# Side-chain substitutions in a minibinder against the ribonuclease P protein component

The binder covers a surface of the ribonuclease P protein component where helices, strands and loops meet, and where hydrophobic side chains lie among arginines and lysines. All structures and binding effects here are computed estimates, untested by experiment.

Target sequence: MLAGAHRITAGDDYKLVVRRGVRIVGPHLVTYLRRNPEKAPARFGFIVAKSIGGAVRRNRVRRRLKAASFALLGSTRPGTDVVIRALPSSTDAPWSILHAELSDALEKFQRTSGPSGAGKNQATIRLDR

The starting design, a three-helix minibinder, is the first lead: QEEERELSEEERKEMKEFMEGIFETLKEDGKVSKRMERRFERMTPKMDENMTEDMFDDFFDLLSQ

Here is the predicted structure of the unmutated complex.
């Protein structure tokens, strides 16, 4: 279970990540990532809109993304804010696929936005299929 | 007319999806009061009618209460 210290709960934080973060586009998820250089713990937020499906399906997708985020917490650098937007195709994807897609997005972000600040804001990266 | 703040159809759809998705996540996490829910409900018809950047910012201000 993803503890509260690892969740984004403030509107301003969501706003910063979606407007200023690096956007990584995959087939099932769009992942927005932003460095928080104050060494706060890694934090995750979730966007699962009505286009996903009915409320039961949306709750399930959100829970699975929370579980995938928890599973990846140990490989996520501190001071990373992550907002995960589910695309409609995520409702039919196996958990292992969602987990792998999120893992790939984290790896790409952490590789390109090293400590030197080389990762400038407003980049979009696609996960090829 | 004033400084143009017109959004494309794609931008309007995306902002609306962000607002809906973020709000529902916070509601499920128990971070949404009845007052916040009622205020968001009043925004929904306006978003469908004419989404603006000011409404998007108002949404985040609503979440900061």
């Amino acid at each position: 279970m993803l503890a509260g210290a690892h969740r984004i709960t403030a509107g301003d934080d969501y706003k910063l990540v979606v407007r200023r973060g690096v956007r990584i586009v995959g087939p099932h998820l769009v992942t927005y990532l932003r460095r928080n250089p104050e060494k706060a713990p890694a934090r995750f937020g979730f966007i699962v809109a009505k286009s996903i499906g009915g409320a039961v399906r949306r709750n399930r997708v959100r829970r699975r993304l929370k579980a995938a985020s928890f599973a990846l917490l140990g490989s996520t650098r501190p001071g990373t804010d992550v907002v995960i937007r589910a695309l409609p195709s995520s409702t039919d994807a196996p958990w292992s696929i969602l987990h792998a897609e999120l893992s790939d997005a984290l790896e790409k972000f952490q590789r390109t936005s090293g400590p030197s600040g080389a990762g400038k804001n407003q980049a979009t990266i696609r996960l090829d299929r | 007319q004033e400084e143009e703040r017109e959004l494309s159809e794609e931008e309007r759809k995306e902002m609306k999806e962000f607002m809906e998705g973020i709000f529902e996540t916070l509601k499920e996490d128990g971070k949404v009061s009845k007052r916040m829910e009622r205020r968001f409900e009043r925004m929904t018809p306006k978003m469908d009618e004419n989404m603006t950047e000011d409404m998007f910012d108002d949404f985040f201000d609503l979440l900061s209460q």

Each mutant is built on the current lead, the best design so far. Substituted positions always belong to the binder.

## 1. Position 17

With aspartate in place of Glu17, predicted binding weakens relative to the starting design, which remains the lead. This first-helix residue still rests against the target's Ala49, but trades a salt bridge with Arg85 for a hydrogen bond to Ser51. The shorter acid probably reaches the arginine less easily.

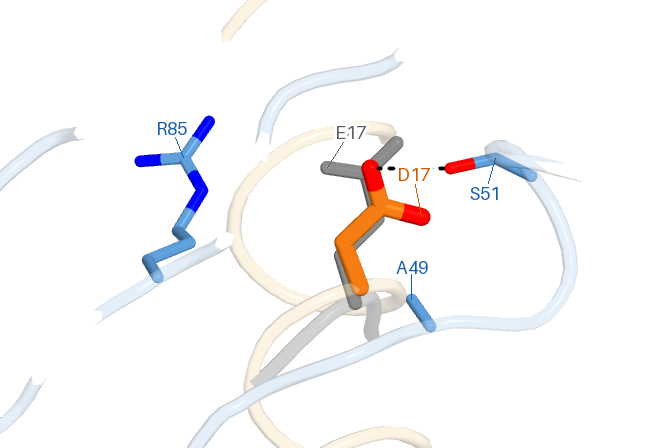
Aspartate in place of Glu17 near the target's Ala49, Ser51 and Arg85, with the old side chain gray, the new one orange and target residues blue. In every panel, a dashed line is a polar contact in that particular model; the text follows the consensus of the predictions, so the two can differ.

## 2. Position 18

One would expect isoleucine in place of Phe18 to tighten binding, and this mutant becomes the lead. Isoleucine keeps the ring's contacts with the target's Val18 and Ile47, gives up Tyr32 and Arg85, and adds Ile125. The binder's Glu14 now hydrogen-bonds to the target's Tyr32, suggesting that the smaller side chain leaves room for a better fit.

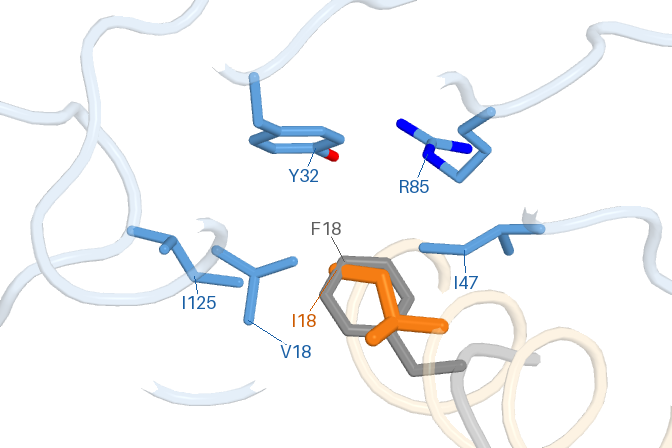
Isoleucine in place of Phe18, with the target's Val18, Tyr32, Ile47, Arg85 and Ile125.

## 3. Positions 17, 26 and 56

The mutant with tryptophan in place of Glu17, glutamate in place of Leu26 and lysine in place of Phe56 falls far short of the lead in predicted binding. No reliable complex emerges. Losing the salt bridge to the target's Arg85, or putting charges where hydrophobic residues met its Thr9 and Arg19, could each contribute.

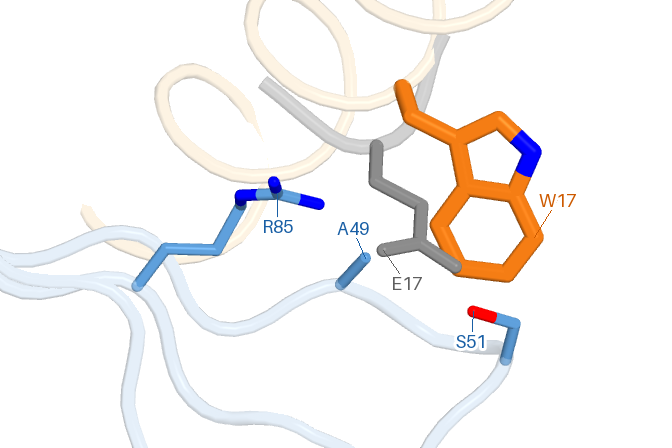
Tryptophan in place of Glu17, with the target's Ala49, Ser51 and Arg85.

## 4. Positions 24, 44 and 60

With aspartate in place of Glu24, glutamate in place of Thr44 and tryptophan in place of Phe60, predicted binding improves, and all three are carried forward. Asp24 pairs with the target's Arg62 as well as Arg58. Glu44 gives a previously idle second-helix position a salt bridge to the target's Lys50. On the third helix, the larger ring of Trp60 extends contact from the target's Tyr14 and Lys15 to Val18 and Arg19. Any of these may account for the gain.

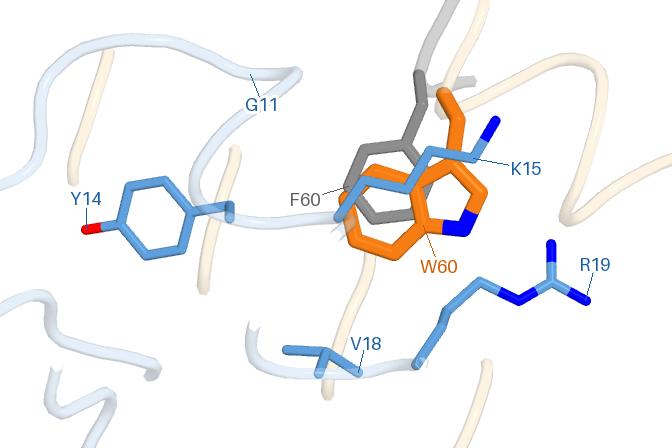
Tryptophan in place of Phe60, with the target's Gly11, Tyr14, Lys15, Val18 and Arg19.

## 5. Position 1

Proline in place of Gln1 should leave binding about as tight as before, so the lead stands. Neither residue, at the tip of the binder's opening loop, makes lasting contact with the target.

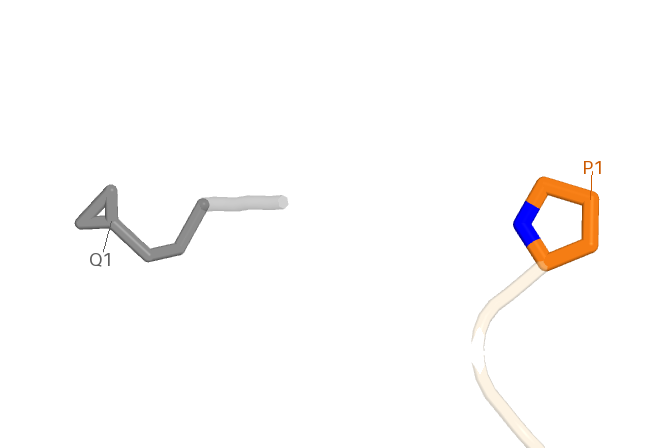
Proline in place of Gln1, with the old binder laid onto the new pose and no target residue nearby.

## 6. Positions 22, 25 and 57

The mutant with valine in place of Ile22, serine in place of Thr25 and asparagine in place of Asp57 outperforms the lead in predicted binding and replaces it. Val22 still meets the target's Tyr14 and Ile47. Ser25 keeps the hydrogen bond to the backbone of the target's Phe46 but lets go of Arg62, while Asn57 hydrogen-bonds to the target's Arg19 instead of forming a salt bridge. The binder's Leu26 gains contact with the target's Ala10 and Tyr14, so smaller side chains may let the first helix settle closer, although no single substitution can be credited.

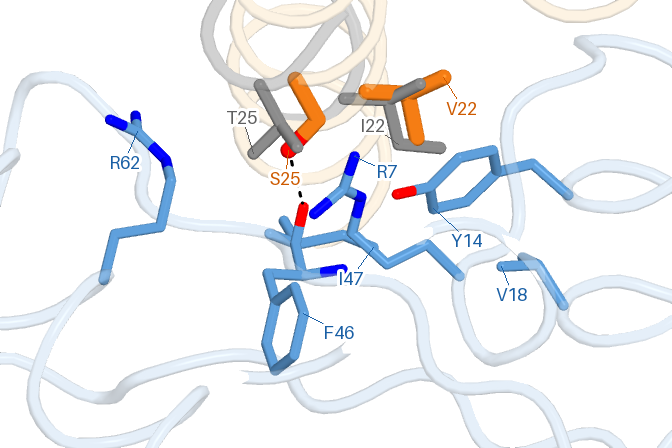
Serine in place of Thr25 and valine in place of Ile22, with the target's Tyr14, Phe46, Ile47 and Arg62.

## 7. Position 6

With aspartate in place of Glu6, predicted binding is essentially unchanged, and the lead is kept. The substitution preserves the charge of a loop residue that has no steady partner on the target.

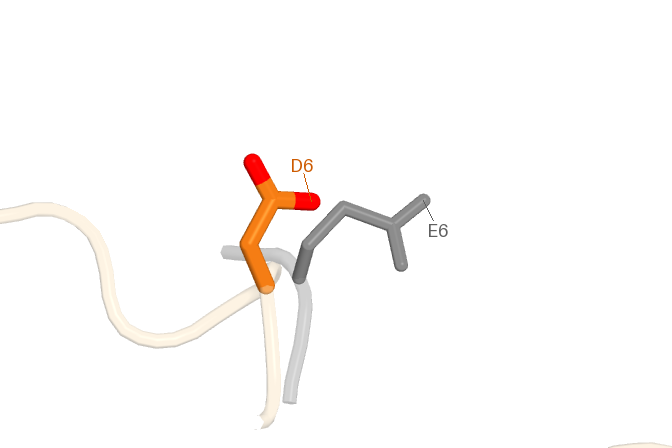
Aspartate in place of Glu6, with no target residue close enough to draw.

## 8. Positions 12, 17 and 62

One would expect lysine in place of Arg12, aspartate in place of Glu17 and methionine in place of Leu62 to leave binding much the same, and none is adopted. Positions 12 and 62 lie outside the interface. Asp17 loses the lead's hydrogen bond to the target's Ser51 but this time retains the Arg85 salt bridge, which may explain why it is tolerated.

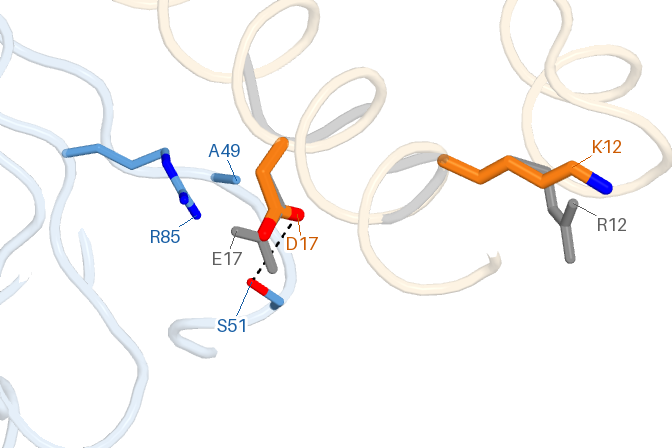
Aspartate in place of Glu17 and lysine in place of Arg12, with the target's Ala49, Ser51 and Arg85.

## 9. Positions 20, 22 and 44

The mutant with aspartate in place of Glu20, isoleucine in place of Val22 and tyrosine in place of Glu44 is predicted to underperform the lead by a wide margin. Tyr44 forfeits the salt bridge to the target's Lys50, but Asp20 forms one while keeping its contacts with Ala49 and Lys50. Ile22 has the same partners as valine. These contacts do not explain so large a loss.

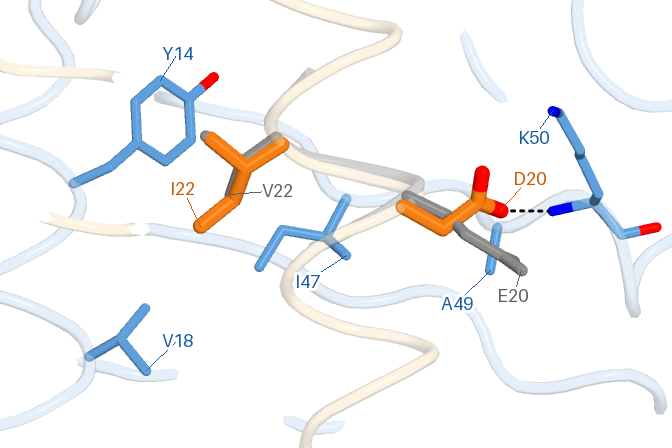
Aspartate in place of Glu20 and isoleucine in place of Val22, with the target's Tyr14, Ile47, Ala49 and Lys50.

## 10. Positions 17, 18 and 60

With aspartate in place of Glu17, methionine in place of Ile18 and phenylalanine in place of Trp60, predicted binding weakens sharply. Asp17 loses the target's Arg85, and Phe60 no longer reaches its Val18 or Arg19. Met18 keeps isoleucine's partners, but the binder's Glu14 loses its hydrogen bond to the target's Tyr32. The losses plausibly add up.

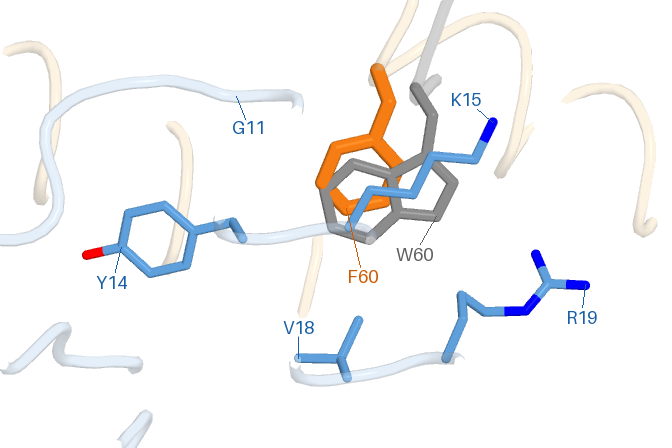
Phenylalanine in place of Trp60, with the target's Tyr14, Lys15, Val18 and Arg19.

## 11. Positions 21, 57 and 60

One would expect much weaker binding with tyrosine in place of Gly21, aspartate in place of Asn57 and arginine in place of Trp60. The mutant cannot be placed on the target with confidence. Gly21 only grazes the target's Phe46, Ile47 and Val48, but there may be no room there for a ring. Arg60 would bring positive charge toward the target's Lys15 and Arg19. Asp57, present in earlier leads, seems less suspect.

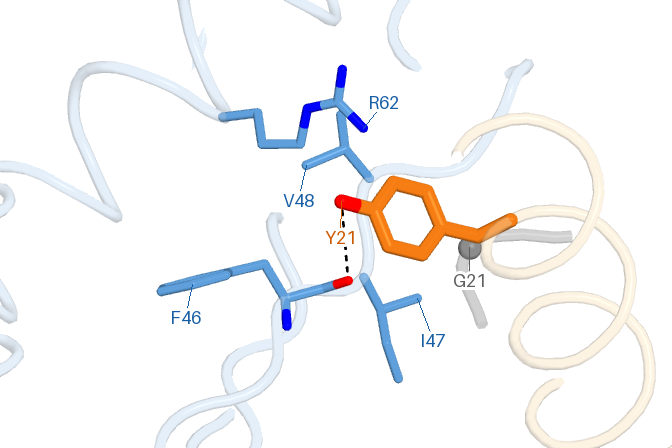
Tyrosine in place of Gly21, with the target's Phe46, Ile47, Val48 and Arg62.

## 12. Position 9

The mutant with proline in place of Glu9 roughly matches the lead in predicted binding and is not retained. Neither residue engages the target. Proline often breaks helices, but is probably accommodated this near the start of one.

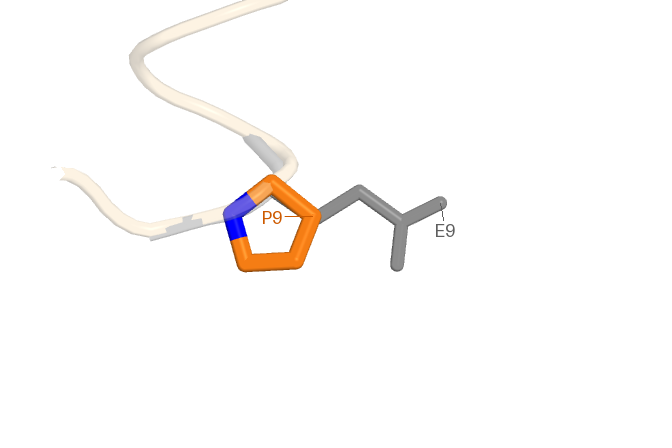
Proline in place of Glu9, with no target residue in range.

## 13. Positions 14, 25 and 26

With glutamine in place of Glu14, arginine in place of Ser25 and histidine in place of Leu26, predicted binding drops steeply, and the binding geometry is uncertain. Neutral glutamine cannot reproduce the salt bridges to the target's Arg23 and Arg85. Arginine may be too bulky beside its Phe46 backbone, and histidine too polar for leucine's site against its Thr9, Ala10 and Tyr14.

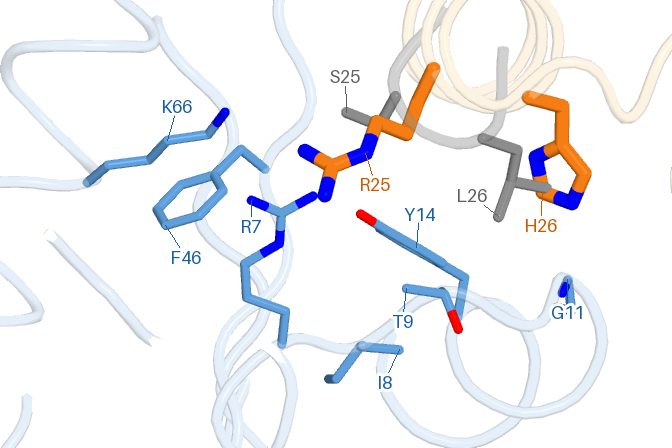
Arginine in place of Ser25 and histidine in place of Leu26, with the target's Arg7, Thr9, Tyr14 and Phe46.

## 14. Positions 20, 26 and 60

One would expect far looser binding with leucine in place of Glu20, serine in place of Leu26 and aspartate in place of Trp60. No dependable arrangement is found. An acid beside the target's Lys50 is removed, and both hydrophobic residues flanking its Tyr14 become small and polar, probably sacrificing much buried surface.

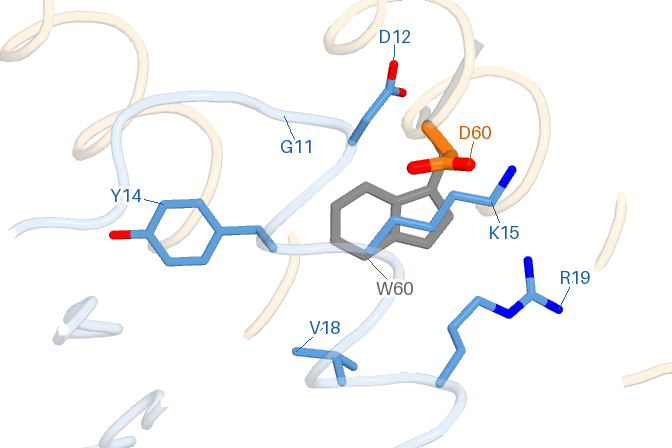
Aspartate in place of Trp60, with the mutant laid onto the earlier design's pose near the target's Tyr14, Lys15, Val18 and Arg19.

## 15. Positions 22, 25 and 56

The mutant with isoleucine in place of Val22, asparagine in place of Ser25 and methionine in place of Phe56 trails far behind the lead in predicted binding. Ile22 keeps valine's partners, but Asn25 hydrogen-bonds to the target's Tyr14 instead of the Phe46 backbone, and Met56 loses the ring's contact with the target's Arg19. The binder's Leu26 also loses the target's Ala10, hinting that larger side chains displace the first helix.

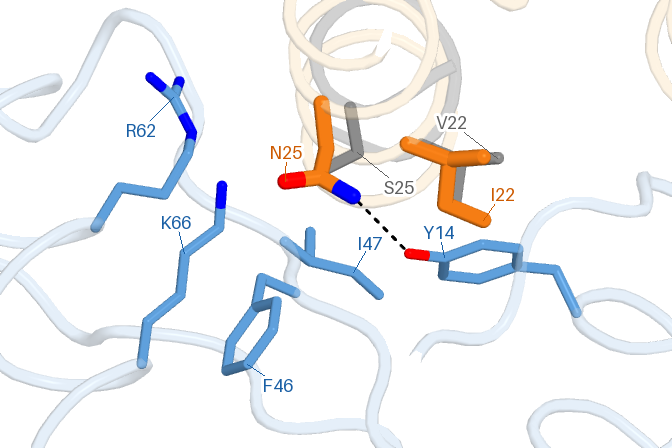
Asparagine in place of Ser25 and isoleucine in place of Val22, with the target's Tyr14, Phe46 and Ile47.

## 16. Positions 24, 26 and 64

With valine in place of Asp24, glutamine in place of Leu26 and histidine in place of Ser64, predicted binding weakens relative to the lead. Val24 loses the salt bridge to the target's Arg58 and only brushes Arg62. Gln26 exchanges leucine's packing for a hydrogen bond to the backbone of the target's Thr9. His64 preserves the hydrogen bond to the target's Asp12, so the other substitutions are the likelier causes.

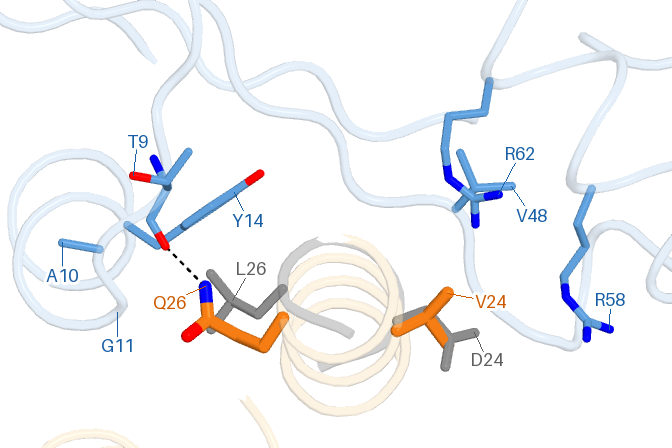
Glutamine in place of Leu26 and valine in place of Asp24, with the target's Thr9, Ala10, Tyr14, Arg58 and Arg62.

## What the target asks of a binder

The best design is mutant 6, which carries Ile18, Val22, Asp24, Ser25, Glu44, Asn57 and Trp60. It has a confidently modeled interface and is predicted to bind far better than the starting design.

Final sequence: QEEERELSEEERKEMKEIMEGVFDSLKEDGKVSKRMERRFERMEPKMDENMTEDMFNDFWDLLSQ

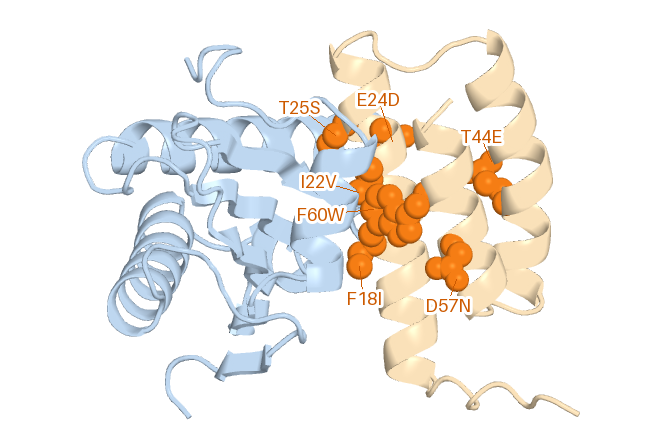
The final complex, with the target pale blue, the binder pale orange and side chains that differ from the start as orange spheres.

The predictions favor a hydrophobic center, with the binder's Ile18, Val22, Leu26 and Trp60 covering the target's Tyr14, Val18 and Ile47, and the binder's Phe56 against the target's Arg19. Near the target's Phe46 they favor small residues, namely the binder's Gly21 and a serine at 25 that bonds to the backbone. Around this center, the binder's acids meet the target's bases: Glu14 and Glu17 at Arg85, Asp24 at Arg58, Glu28 at Arg62 and Lys66, and Glu44 at Lys50. Not every base needs an acid, since the binder's neutral Asn57 serves at the target's Arg19.

The predictions argue against bulk at binder positions 21 and 25, polar replacements for Leu26, charged replacements for Trp60 and losing the salt bridges to the target's Arg85. Most of these preferences are inferred from combined substitutions, and only the advantage of isoleucine over phenylalanine at position 18 is a gain shown in isolation.